A glutamate projects from a helix of the probable GTP-binding protein EngB, from the Bacteroidota/Chlorobiota group, and meets a designed minibinder in two ways: aromatic rings lie against its side chain, and an arginine pairs with its charge.

The target sequence is: MRLFEANFIFSTTDKDNFPNETLPEIAFAGRSNVGKSSFINSIVLRKNLARTSQNPGKTQSINFYNIEDNFILVDLPGFGFAKASKTSRQDWQKLIYEYIRYRNNLKFVAVMIDSRIEPMERDLAFIEWLENEKKNYLIVLTKIDKISASKLNETISQWKYLTAECKYLKEILATSAITRVGRDEFLAILKKFI

The 79-residue binder starts as: SLSEVIEEKFKEVIELAFKLFFGPDKSKRGKIIADWVIEARKQENKEEGKPSEVTEEDLLEALDNLLEIFEFMKEEKNK

Here is the predicted structure of the unmutated complex.
């Protein structure tokens, strides 16, 4: 399986300072440590990175990557950060909200969910927000290599029940960055939107 | 029991919040989400070796987490 070249373009913490819209955009969202970076790295080879490590507790930003001049990968900051102040969380929510609500080239949001953890209220609230804003999204279950097939089926059924009335959910995908299960299915869906 | 009273109050508040923020046809969805949050918190307590019953603090924290996002959405719509 080949990795797509991803060239870093831009990083911002300022809702009024997003780069020009030139290509279709696909955004990745999720709680910290959900396996978002590992999933992205199973698809792309990131070039021109100033840093390869994350500094927990630092100011979070939205990062934009050009993927072979076909689409823009948008890496949204993690939410549900327990150590952050209420004001700092509200600043992150405002940044994410402004991007998702007003970004014309955004095609869908990949909502990353750790398959080992029960659905959390912040994840459910984020999904309700996406539905209310009428934004297309996927639920991407991560780390399925860590659970049994029986548990995975139960988790998928739970998410189907919780999202039965949702109108903008395009697919529930089961993935593992380690085994690369679900990668091709994700790319097939992505091709339909770009 | 006290736990059952706390759970029913939480369900009522969440159903009302969904109705107020998203419209009257969202009360059923509010109920589904509230039931799920209660069960998820019970399971988390069990895994931590605590009594599985949810406390008022557990559910107030869950409510705060949900409303923080919902209220932020409402403020943005008023612009």
């Amino acid at each position: 399986m080949r990795l797509f070249e991803a060239n870093f373009i831009f990083s911002t913490t300022d809702k009024d300072n997003f780069p020009n819209e030139t290509l279709p955009e696909i955004a990745f969202a999720g709680r910290s440590n959900v396996g978002k970076s590992s999933f992205i790295n199973s698809i792309v080879l990131r070039k021109n990175l100033a840093r390869t490590s994350q500094n927990p507790g630092k100011t979070q930003s939205i990062n934009f990557y050009n993927i072979e001049d076909n689409f823009i990968l948008v890496d949204l900051p993690g939410f549900g950060f327990a150590k952050a102040s209420k004001t700092s969380r509200q600043d992150w929510q405002k940044l994410i909200y402004e991007y998702i609500r007003y970004r014309n080239n955004l095609k869908f949001v990949a909502v990353m969910i750790d398959s080992r953890i029960e659905p959390m209220e912040r994840d459910l609230a984020f999904i309700e927000w996406l539905e209310n804003e009428k934004k297309n999204y996927l639920i991407v279950l991560t780390k399925i290599d860590k659970i049994s097939a029986s548990k995975l089926n139960e988790t998928i059924s739970q998410w189907k029940y919780l999202t039965a009335e949702c109108k903008y959910l395009k697919e529930i995908l089961a993935t593992s960055a380690i085994t690369r299960v679900g990668r091709d299915e994700f790319l097939a869906i992505l091709k339909k939107f770009i | 029991s006290l736990s059952e009273v706390i759970e029913e109050k939480f369900k009522e508040v969440i159903e009302l919040a969904f109705k107020l923020f998203f419209g009257p046809d969202k009360s059923k969805r509010g109920k589904i989400i509230a039931d799920w949050v209660i069960e998820a918190r019970k399971q988390e307590n069990k895994e931590e070796g605590k009594p599985s019953e949810v406390t008022e603090e557990d559910l107030l924290e869950a409510l705060d987490n949900l409303l923080e996002i919902f209220e932020f959405m409402k403020e943005e719509k008023n612009k």

That glutamate is the target's E128, met by F18 and F22 from binder helix 1 and R29 from helix 2. Helix 2 also covers the target's L124, Y161 and L162 and the loop bearing E118 and P119. Helix 3 crosses the target's E121, R122 and A125 and reaches Y97 on a neighboring helix.

Nothing here is measured in the laboratory: structures and binding effects alike are computed predictions. Each variant is made from, and compared with, the best design so far, called the incumbent. All mutations are in the binder.

The variant F70L/E76W is inferior by the score. In helix 3, F70 rests on the target's A125, a contact the smaller leucine does not keep. W76 removes a negative charge near the target's E98 and lies against Y97, E98 and Y102, but loses a backbone hydrogen bond to R101. Binder L66 also leaves A125, so looser packing there may contribute, although neither mutation is tested alone.

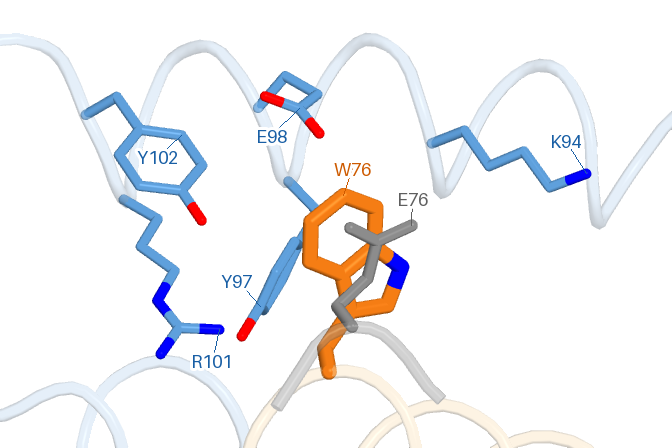
E76W, with the old side chain gray, the new one orange, and target residues including Y97, E98 and Y102 blue. In every panel, a dashed line is a polar contact in that particular model; some don't hold up in repeat predictions, and the text doesn't count them.

A62E/E76V is expected to reduce affinity greatly. On helix 3, A62 sits against the target's E121, and glutamate in its place brings like charges together. The salt bridge from binder R41 to E121 disappears, as does the hold of binder N65 on the target's R122. Since V76 preserves the contacts with the target's Y97 and R101, repulsion at position 62 is the likelier cause.

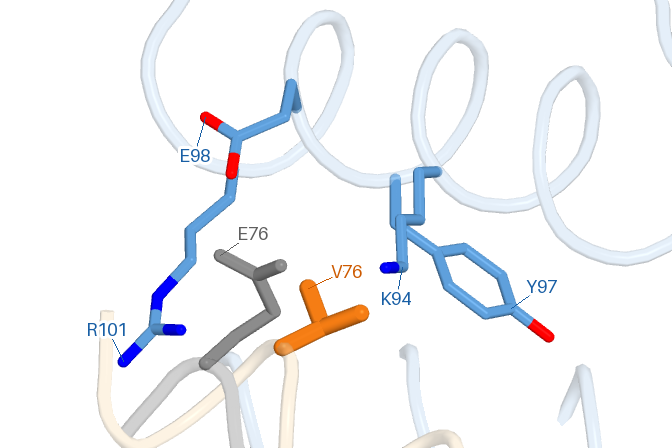
E76V beside the target's K94, Y97, E98 and R101.

With I32Y, in helix 2, affinity is expected to fall. Isoleucine lies against the target's Y161, whereas tyrosine only grazes it. Two aromatic rings can pack well, but the geometry here apparently does not allow it.

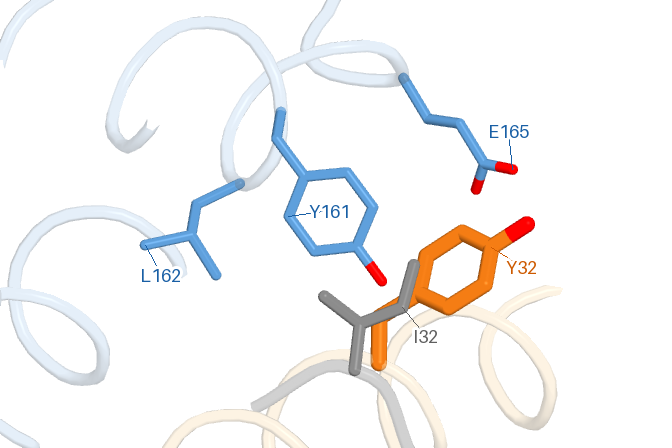
I32Y with the target's Y161, L162 and E165.

F22P/F72W is far inferior by the score. F22 covers the target's E128 and N132, while proline scarcely reaches E128 and, lacking an amide hydrogen, may disturb helix 1. On helix 3, W72 gives up the target's Q93, keeps K94 and Y97, and extends to E98 and R101. The binder shifts on the target, and its W36 loses a hydrogen bond to the P119 backbone. Either mutation could be responsible.

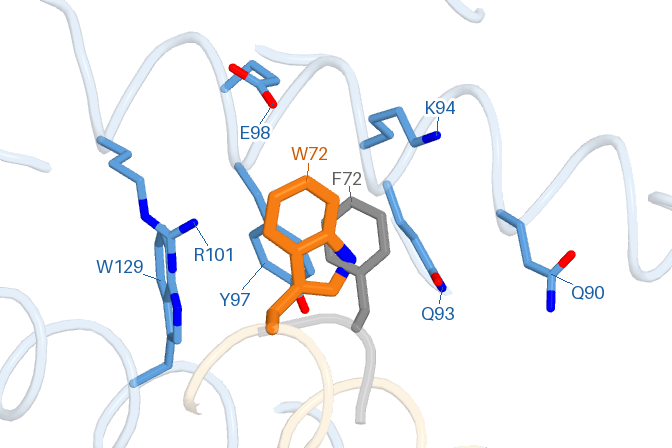
F72W among target residues including Q93, K94, Y97, E98 and R101.

R29E is expected to reduce affinity sharply. The arginine in helix 2 lies along the target's E128, forms a salt bridge with it and donates a hydrogen bond to the L162 backbone. Glutamate can supply neither polar interaction and would face an acid. No reliable bound arrangement emerges, so this explanation is inferred from the incumbent's contacts.

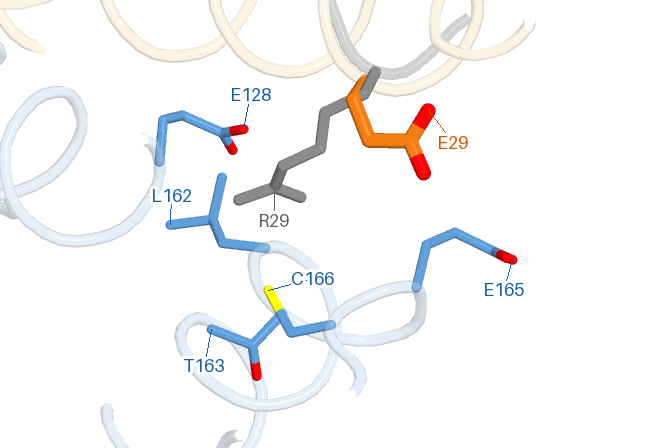
R29E laid onto the earlier design's pose, near the target's E128, L162 and E165.

I32K is superior by the score and becomes the incumbent. Lysine keeps the contact with the target's Y161, hydrogen-bonds to its backbone and forms a salt bridge with E165 in the adjoining loop. Binder R29 now pairs with E165 as well. Unlike isoleucine or tyrosine, lysine offers a flexible hydrocarbon stem with a positive tip, which plausibly suits an aromatic surface bordered by an acid.

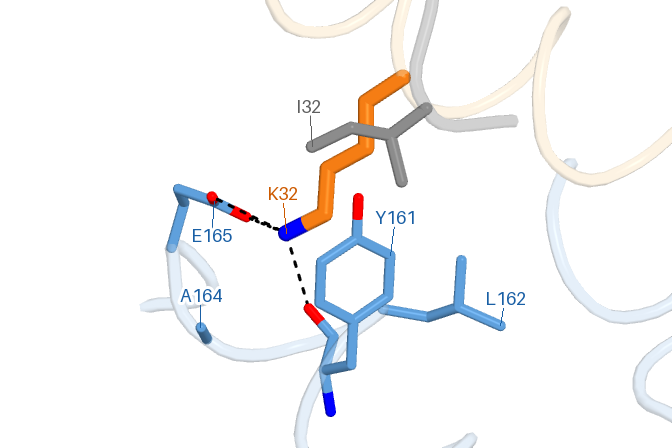
I32K beside the target's Y161, L162, A164 and E165.

Q43F leaves predicted affinity about the same and is not kept. Glutamine and phenylalanine at this helix 2 position both lean on the target's E118, and the ring seems to add little. A new salt bridge from binder E75 to the target's K94 brings no evident net gain.

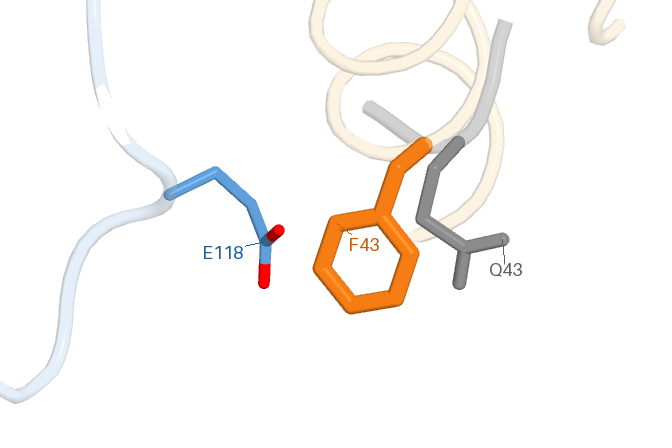
Q43F next to the target's E118.

For F18P/E75D, a large reduction in affinity is expected. F18 touches the target's E128, whereas E75, in helix 3, has no stable partner on the target. The variant cannot be placed with confidence. Losing the ring and putting proline into helix 1 is the more plausible cause, though the pair does not isolate it.

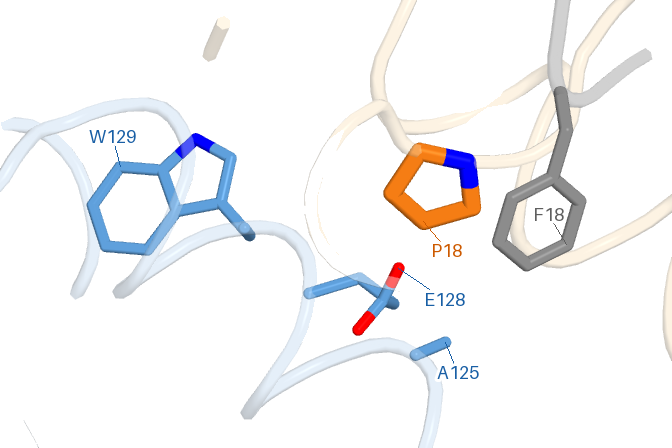
F18P laid onto the earlier design's pose, with the target's A125, E128 and W129.

Q43N/I69Q is roughly level with the incumbent by the score, and neither mutation is carried forward. N43 adds a hydrogen bond to the target's E118. In helix 3, Q69 stays on the target's A125 but trades packing against R122 for a hydrogen bond to Y97. The new bonds may merely repay the lost packing and the cost of taking polar groups out of water.

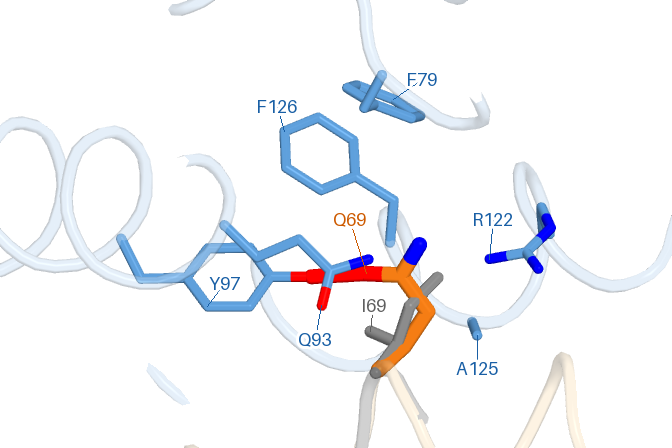
I69Q among target residues including Y97, R122, A125 and F126.

I33E/F70N is far inferior by the score. I33, in helix 2, covers the target's L124, and F70, in helix 3, covers the adjacent A125. With both made polar, no dependable complex is predicted. This nonpolar patch probably offers too little compensation for burying a carboxylate or an amide.

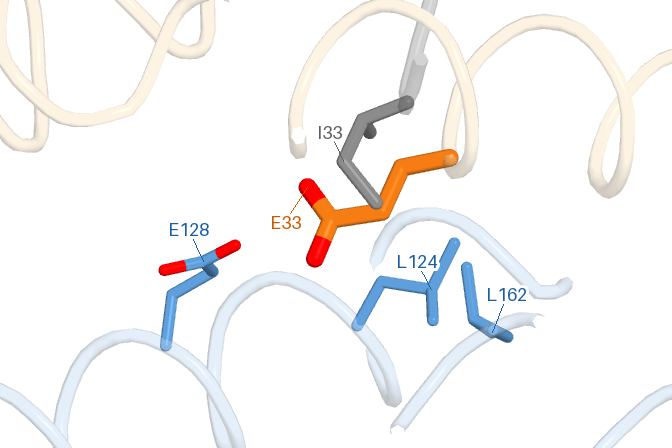
I33E with the target's L124, E128 and L162.

W36K/N65L is expected to reduce affinity by a wide margin. In helix 2, K36 gains a salt bridge to the target's E118 and a hydrogen bond to Q158, but loses the bond that tryptophan makes to the P119 backbone. In helix 3, L65 touches the target's R89 and E121 but cannot reproduce asparagine's hydrogen bonds to E121 and R122. The lost bonds appear to outweigh the new ones, with each mutation's share unknown.

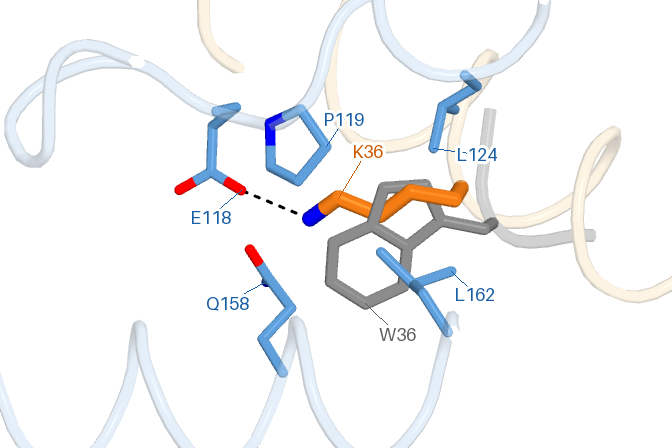
W36K among the target's E118, P119, L124, Q158 and L162.

A17V/W36Q is expected to enhance affinity, and both mutations join I32K in the incumbent. Like the indole of tryptophan, glutamine's amide can donate a hydrogen bond, and Q36 keeps the one to the target's P119 backbone. It still fits against P119 and L162, and exchanges Q158 for L124. Elsewhere, binder K32 reaches L162 and binder F70 reaches E128. Position 17 has no lasting target contact before or after, but valine might alter how helix 1 packs within the binder, so the credit belongs to the pair.

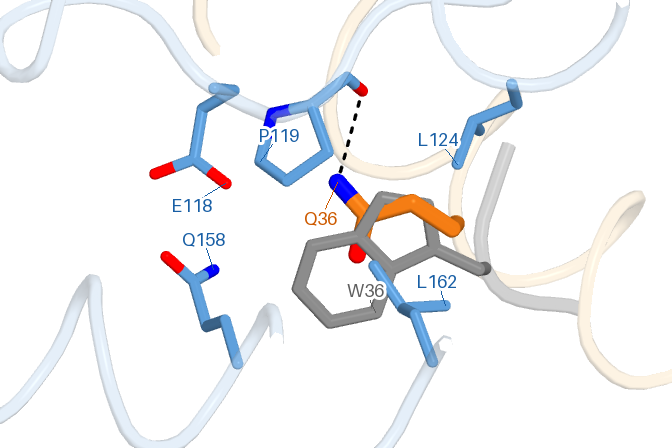
W36Q among the target's E118, P119, L124, Q158 and L162.

F18I/E71F is inferior to this incumbent by the score. I18 loses the contact with the target's E128, and binder F70 withdraws from it too. In helix 3, E71 only brushes the target's Q90, and F71 finds no steady partner. Reduced cover over E128 is a reasonable explanation, despite added helix 2 packing on the target's E165, but an effect of F71 cannot be excluded.

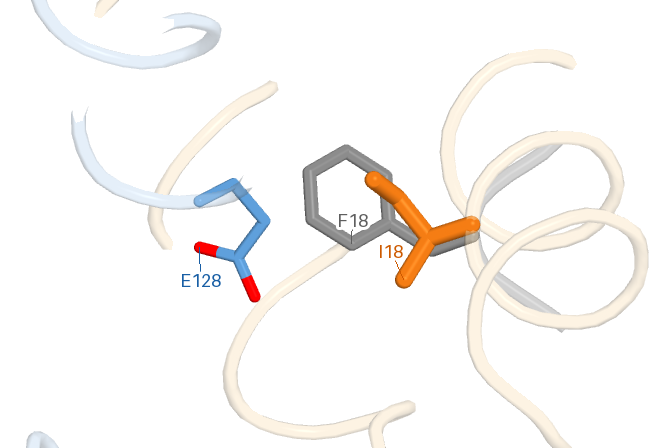
F18I beside the target's E128.

E68K is expected to leave affinity essentially unchanged, and the incumbent stands. The helix 3 glutamate forms salt bridges with the target's R89 and R122, while lysine loses them and sits near the like charges of K86 and R89. These contacts suggest a penalty and do not explain the result.

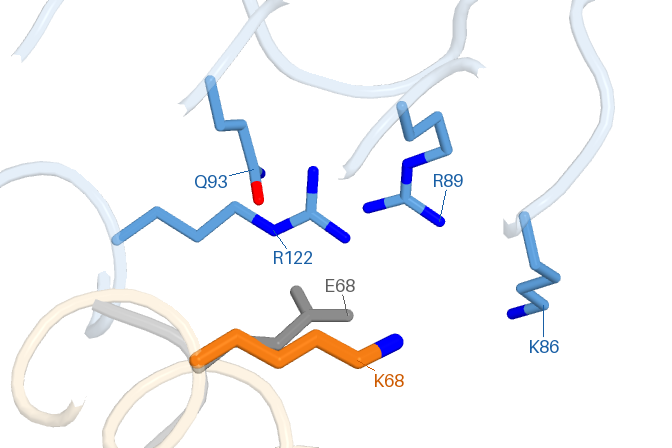
E68K with the target's K86, R89, Q93 and R122.

R41W is neither superior nor inferior by the score and is not retained. A salt bridge from helix 2 to the target's E121 gives way to a hydrogen bond with the same residue. A neutral donor may therefore serve about as well as a charged one here.

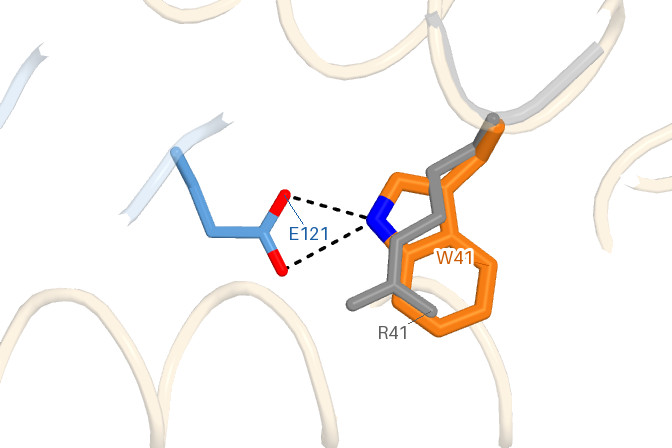
R41W next to the target's E121.

With Q36N/L66W, affinity is expected to drop steeply. Asparagine, one methylene shorter than glutamine, keeps the hydrogen bond to the target's P119 backbone but no longer packs against that proline. In helix 3, W66 adds the target's L124 to leucine's contacts with E121 and A125, while binder I69 leaves R122 and binder F72 loses a backbone hydrogen bond to R101. The bulky ring may displace helix 3, the shorter amide may fit loosely, or both.

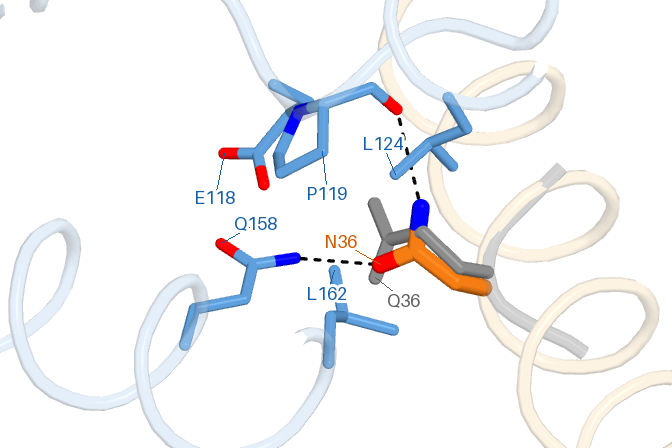
Q36N among the target's E118, P119, L124, Q158 and L162.

The best design overall carries A17V/I32K/W36Q. It is far superior to the start by the score, and its interface is predicted with confidence.

Its sequence is: SLSEVIEEKFKEVIELVFKLFFGPDKSKRGKKIADQVIEARKQENKEEGKPSEVTEEDLLEALDNLLEIFEFMKEEKNK

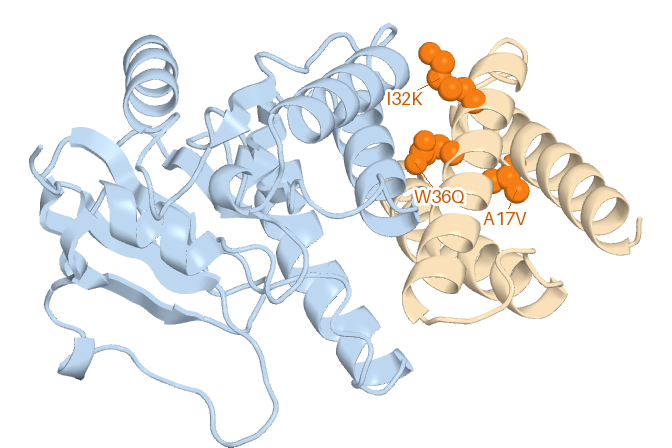
The whole final complex, with the target pale blue, the binder pale orange and the side chains of A17V/I32K/W36Q as orange spheres.

The predictions favor a binder that brings positive side chains to the target's E128 and E165 and hydrogen-bonds to the nearby backbone. Arginine at binder position 29 and lysine at 32 have the clearest support, since single mutations test them. Paired mutations suggest the rest: aromatic rings at 18 and 22 over E128, nonpolar side chains at 33 and 70 over L124 and A125, and an amide at 65 for E121 and R122. Position 36 appears to need a donor that both reaches the target's P119 backbone and packs around it, with glutamine doing best alongside binder V17.

Binder positions 41, 43, 68 and 69 tolerate the replacements tried, without gain. The predictions disfavor an acid at 29 and tyrosine at 32 and, less conclusively, acids at 33 or 62, proline in helix 1, smaller residues at 70, and tryptophan at 66 combined with a shortened side chain at 36.